# Side-chain choices in a minibinder against a PTS EIIB subunit

A protein surface that mixes exposed hydrophobic groups with charges and open backbone poses a chemical problem: a binder must cover the greasy parts while replacing the water it strips from the polar ones. The site on the PTS transporter subunit EIIB from Cellulomonas was such a surface, with a loop tryptophan, a strand methionine, arginines and an aspartate all within reach.

Target sequence: MTDDRQLAETVLALVGGPENVSDVTACWSRLRLVLRDDTLHDDPALTALDEVAMVLTQGGQFQVVLGARAIPVSKQVRALLT

Starting binder: SMSLAEQTIRVLREMLQFPISQDNRELLQSAIRYVRSLARKVGRDPNDETANRNIRKVYDYAKAAKVEAEAAAQQ

All structures and binding outcomes here were computed, and none came from an experiment.

The binder was a helical protein of 75 residues. Its helix 1 touched target W28, helix 2 lay across W28 and the strands bearing R30, M54 and L56, and helix 3 reached from target T47 and D50 to S29. Each mutant was compared with the working design, the best sequence up to that point. Mutations always refer to the binder.

## 1. S30D/R53K

S30D/R53K left predicted affinity about the same. On helix 2, S30 had only grazed the target, whereas aspartate rested against target L56. On helix 3, lysine kept the salt bridge to target D50 but lost arginine's hydrogen bonds to the T47 and A48 backbone and its packing against A48. Either both mutations mattered little or their effects cancelled. The starting sequence remained the working design.

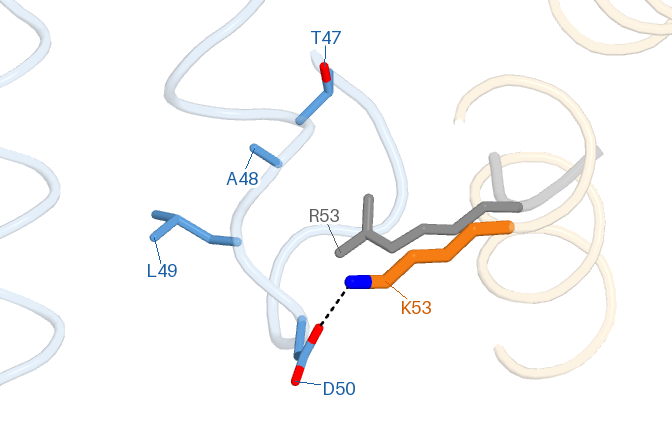
R53K beside target T47, A48, L49 and D50, with the old side chain gray, the new one orange and target residues blue. Here and below, any dashes link polar atoms that lie close in one sampled model; a bond that most other predictions lack is treated as absent in the text.

## 2. E26Q

E26Q was computed to be roughly neutral and was not kept. The helix 2 glutamate had formed a hydrogen bond with target Q58, which glutamine scarcely reached. Binder Y61 also lost its hydrogen bond to target S29. Such bonds may have been worth little here, since water can readily satisfy exposed polar groups.

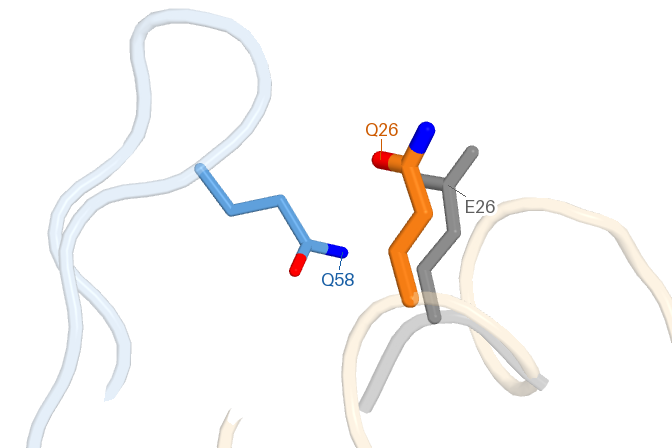
E26Q next to target Q58.

## 3. L27K

With L27K, predicted affinity fell sharply. The helix 2 leucine had nestled against target W28, R30 and L56. Lysine retained only R30, bringing positive charges together, and binder R53 lost its bonds to target D50 and the A48 backbone. Repulsion combined with lost hydrophobic packing probably explained the drop, and leucine stayed.

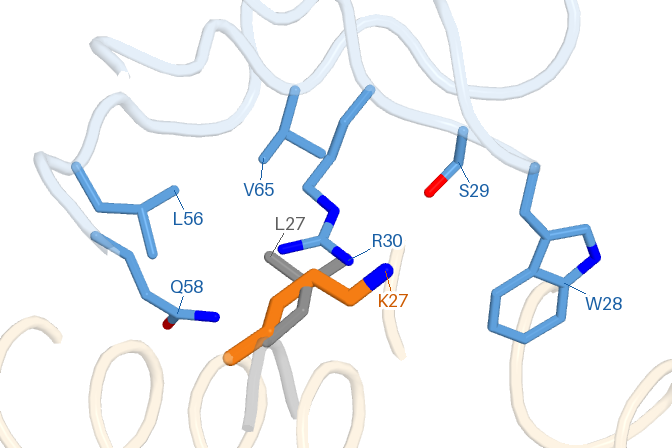
L27K among target W28, R30 and L56.

## 4. A31E

A31E produced a large predicted loss and was discarded. Alanine on helix 2 had sat against target M54. The mutant could not be placed reliably on the target, so there were no new contacts to interpret. A plausible inference was that a longer, charged side chain suited neither the space nor the nonpolar surface available to the methyl group.

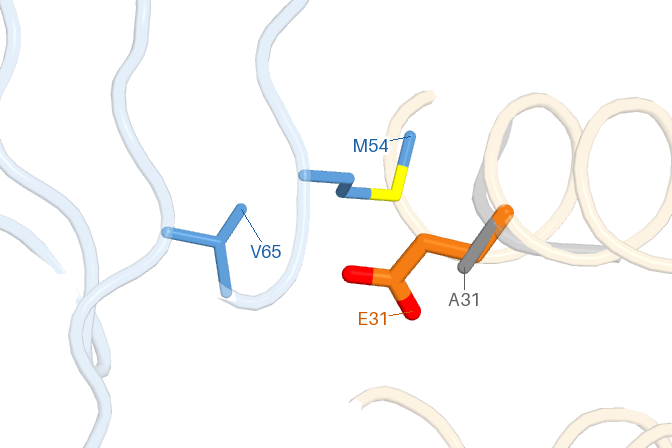
A31E with target M54 and V65.

## 5. A69V

A69V was predicted to strengthen binding. Alanine on helix 3 had made no consistent contact with the target, while valine reached target W28. Its extra methyl groups probably covered more of the indole ring without adding much flexibility. This mutant became the working design.

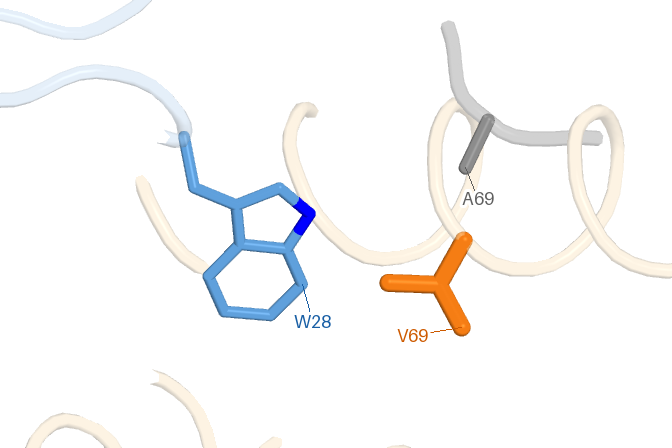
A69V beside target W28.

## 6. M15L/N54D

The predicted effect of M15L/N54D was negative, and neither mutation was retained. Leucine on helix 1 met target W28 as methionine had, and position 54 on helix 3 still only brushed target T47. Elsewhere, binder D23 gained a salt bridge to target R30, but binder R53 lost its bridge to target D50, and binder L27 and Y61 slipped off target W28 and A53, respectively. These mixed shifts did not identify which mutation was responsible.

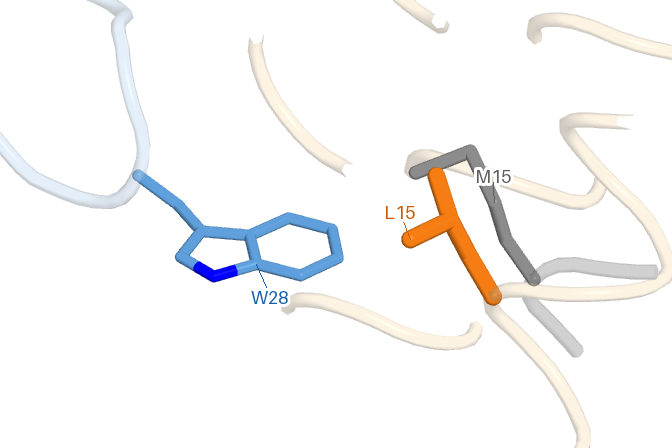
M15L beside target W28.

## 7. D23W/A31M

D23W/A31M was computed to be strongly unfavorable and was set aside. Both positions lay on helix 2. Tryptophan replaced the salt bridge to target R32 with packing against that residue and made a backbone hydrogen bond to target Q58. Methionine touched target M54, as alanine had. Lost charge pairing, crowding at position 31, or both could have been responsible.

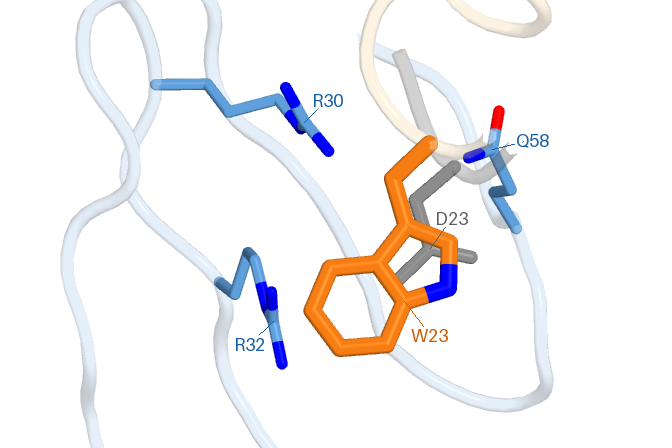
D23W with target R30, R32 and Q58.

## 8. Y34R

Predicted affinity fell with Y34R. Like the helix 2 tyrosine, arginine lay against target M54, and it added a hydrogen bond to the target A53 backbone. Other contacts appeared, including one between binder I20 and target W28, while binder L27 left W28 and binder Y61 left A53. A flexible, charged chain may have covered methionine less well than an aromatic ring, so tyrosine remained.

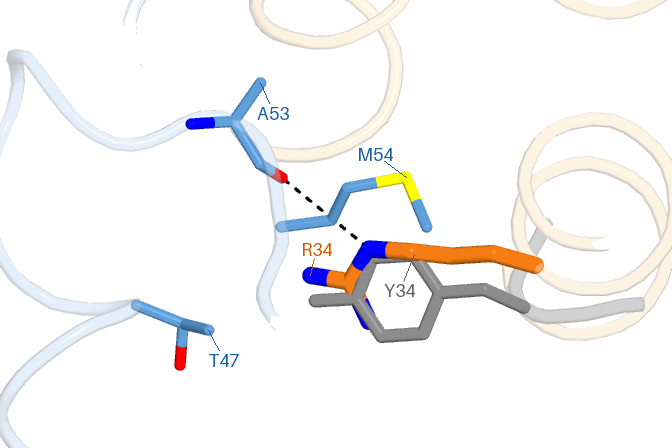
Y34R near target T47, A53 and M54.

## 9. A31L

A31L was predicted to weaken binding and was not carried forward. Leucine preserved the contact with target M54, but the surrounding interface shifted. Binder I20 and K57 gained packing, for example, while binder L27 and Y61 lost some. Because leucine is nonpolar, this single mutation suggested that bulk itself was a liability at position 31, perhaps by changing how helix 2 was seated.

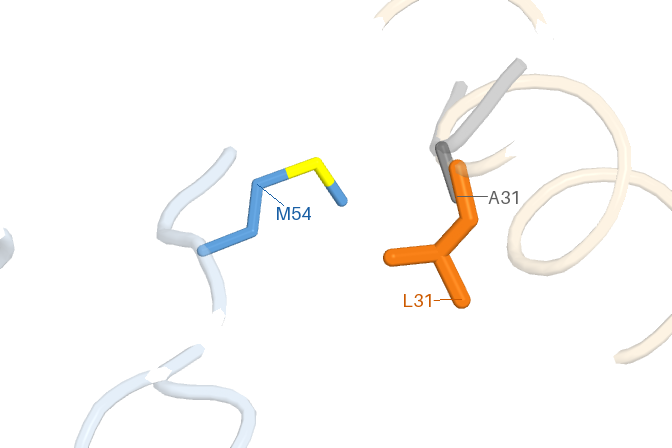
A31L against target M54.

## 10. N24G/A31E

N24G/A31E had a strongly negative predicted effect, leaving the working design unchanged. N24 on helix 2 had touched target W28 and hydrogen-bonded to target R30, and A31 had met target M54. No dependable bound arrangement emerged for the mutant. Glycine removes a side chain and tends to destabilize helices, but A31E alone had already caused a large predicted loss, so the cost of N24G remained unknown.

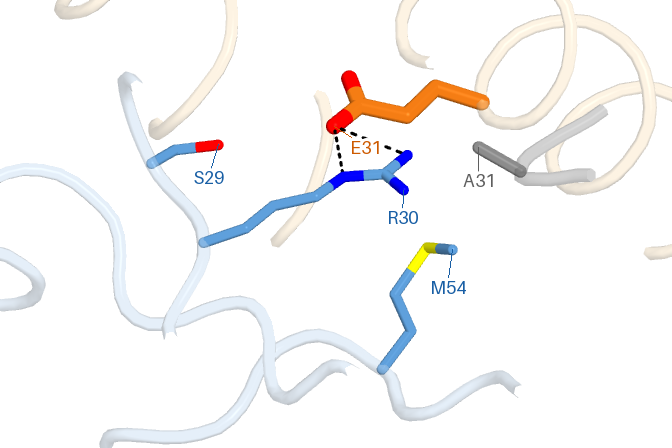
A31E with target S29, R30 and M54.

## 11. Q17E

Q17E made no appreciable difference to predicted binding and was not adopted. Neither glutamine nor glutamate at this helix 1 position held a lasting contact with the target. The added charge was presumably too far from the interface to matter.

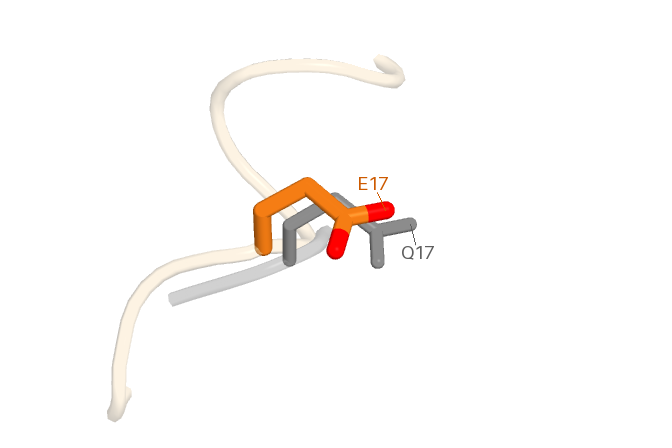
Q17E, with no target residue close enough to be drawn.

## 12. N24D/N54Y

N24D/N54Y gave a predicted gain. On helix 2, aspartate kept the contact with target W28 and turned the hydrogen bond to target R30 into a salt bridge, adding complementary charge with almost no change in shape. On helix 3, tyrosine lay across target T47 and A48, where asparagine had merely skimmed T47. Both changes were chemically plausible contributors, and neither was tested alone. They joined A69V in the working design.

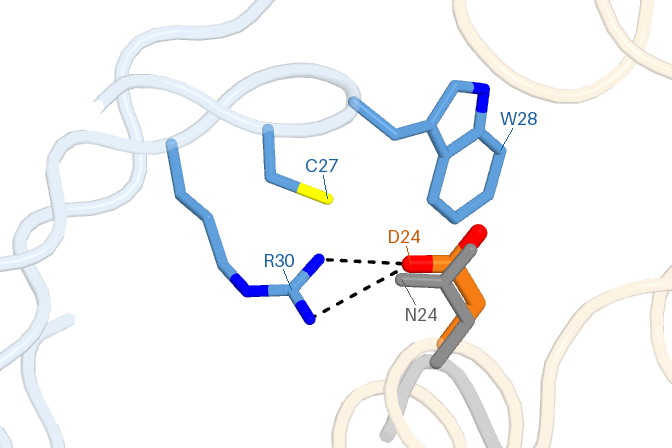
N24D beside target C27, W28 and R30.

## 13. Y34N

Y34N sent predicted affinity down steeply, and tyrosine was kept. The short, polar asparagine hardly reached target M54, which the ring had covered. Binder L27 also lost contact with target W28, and binder Y54 with target A48. Arginine had maintained the M54 contact at a smaller predicted cost, although in an earlier working design, suggesting that reach mattered at this position.

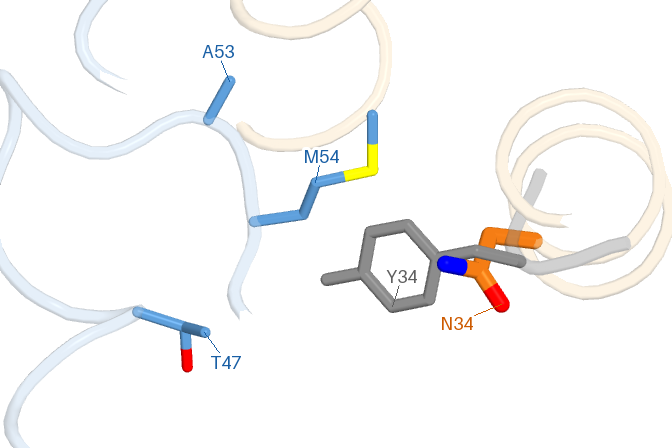
Y34N near target T47, A53 and M54.

## 14. L27M/Y34L

L27M/Y34L was computed to be unfavorable and was dropped. Methionine held on to target R30 and L56 but not W28, while leucine at position 34 touched target M54 and L56. Binder E26 and S30 gained contacts with target Q58, but binder L28 left target W28 and binder Y54 left target A48. Preserving hydrophobic character was apparently not enough when the shapes changed, though the cost could not be assigned to either mutation.

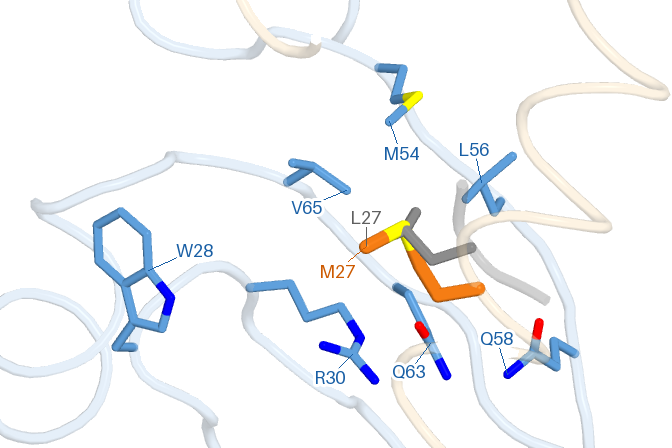
L27M among target W28, R30, M54 and L56.

## 15. V58Y

A large predicted loss followed from V58Y. Valine on helix 3 had made only glancing contact with target A53, and the mutant yielded no trustworthy model of the complex. The ring may have been too large for the gap between the proteins, since a light contact need not mean spare room. Valine stayed.

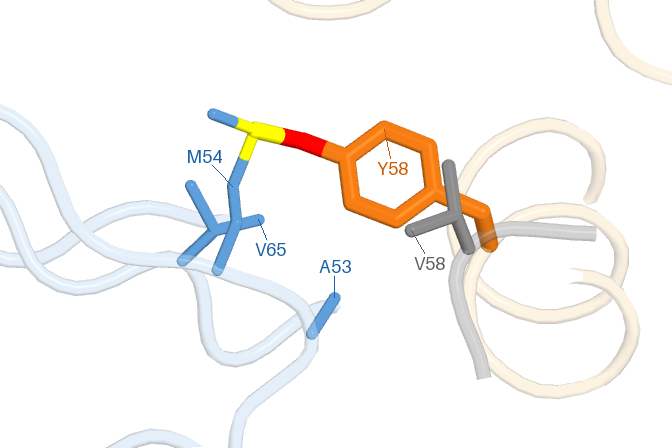
V58Y with target A53, M54 and V65.

## 16. Y61W

Predicted affinity rose with Y61W, which entered the working design. On helix 3, tryptophan preserved tyrosine's hydrogen bond to target S29 and its packing against S29, A53 and V65, while giving up G67. Binder E68 gained a hydrogen bond to target W28, and binder L27 lost its contact there. The larger ring may have fitted the surface better while still offering a hydrogen bond donor, but the contacts alone did not settle the cause.

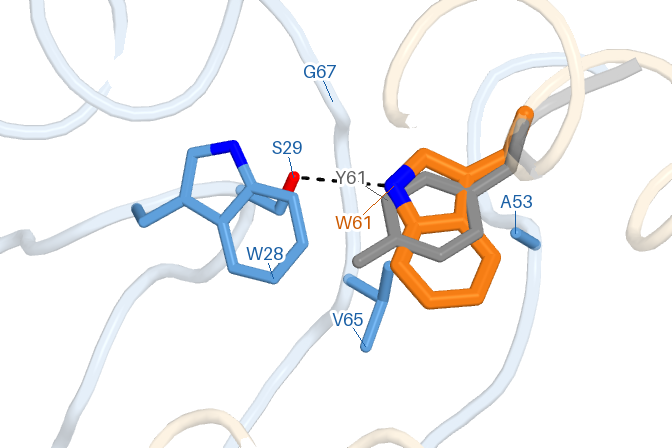
Y61W among target W28, S29, A53, V65 and G67.

## The resulting design and the target's preferences

The best design of the series carried N24D/N54Y/Y61W/A69V. Its predicted binding was far better than that of the starting binder, and its interface was modelled with confidence.

Final binder: SMSLAEQTIRVLREMLQFPISQDDRELLQSAIRYVRSLARKVGRDPNDETANRYIRKVYDWAKAAKVEVEAAAQQ

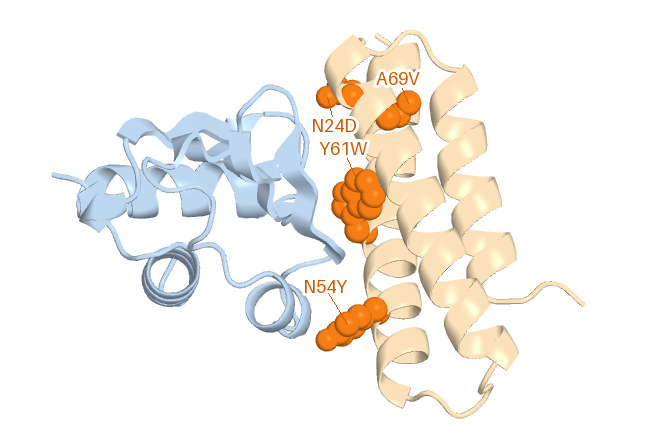
The whole final complex, with the target pale blue, the binder pale orange and side chains that differ from the start as orange spheres.

The predictions favored surrounding target W28 with mostly nonpolar groups. Binder M15, D24, L28, A65 and V69 all lay against it, and E68 supplied a hydrogen bond. Over the target's strands, they favored leucine at binder position 27, against target R30 and L56, and a small alanine at 31 with an aromatic tyrosine at 34, both against target M54. On helix 3, tryptophan was preferred to tyrosine at 61, with a compact valine at 58.

Around this packing, the favored design matched the target's polar groups. Binder D23 and D24 paired with target R32 and R30, binder R53 paired with target D50, and binder K57 bonded to the backbone of target T47, L49 and V52, although K57 was never varied. Binder Y54 covered target T47 and A48, with a predicted benefit shown only together with D24.

The predictions argued against positive charge at binder position 27, bulk or negative charge at 31, a short polar residue or arginine at 34, and a large ring at 58. They favored extending a side chain where it could reach more of the target's surface, while keeping it small where the helices appeared to sit close already.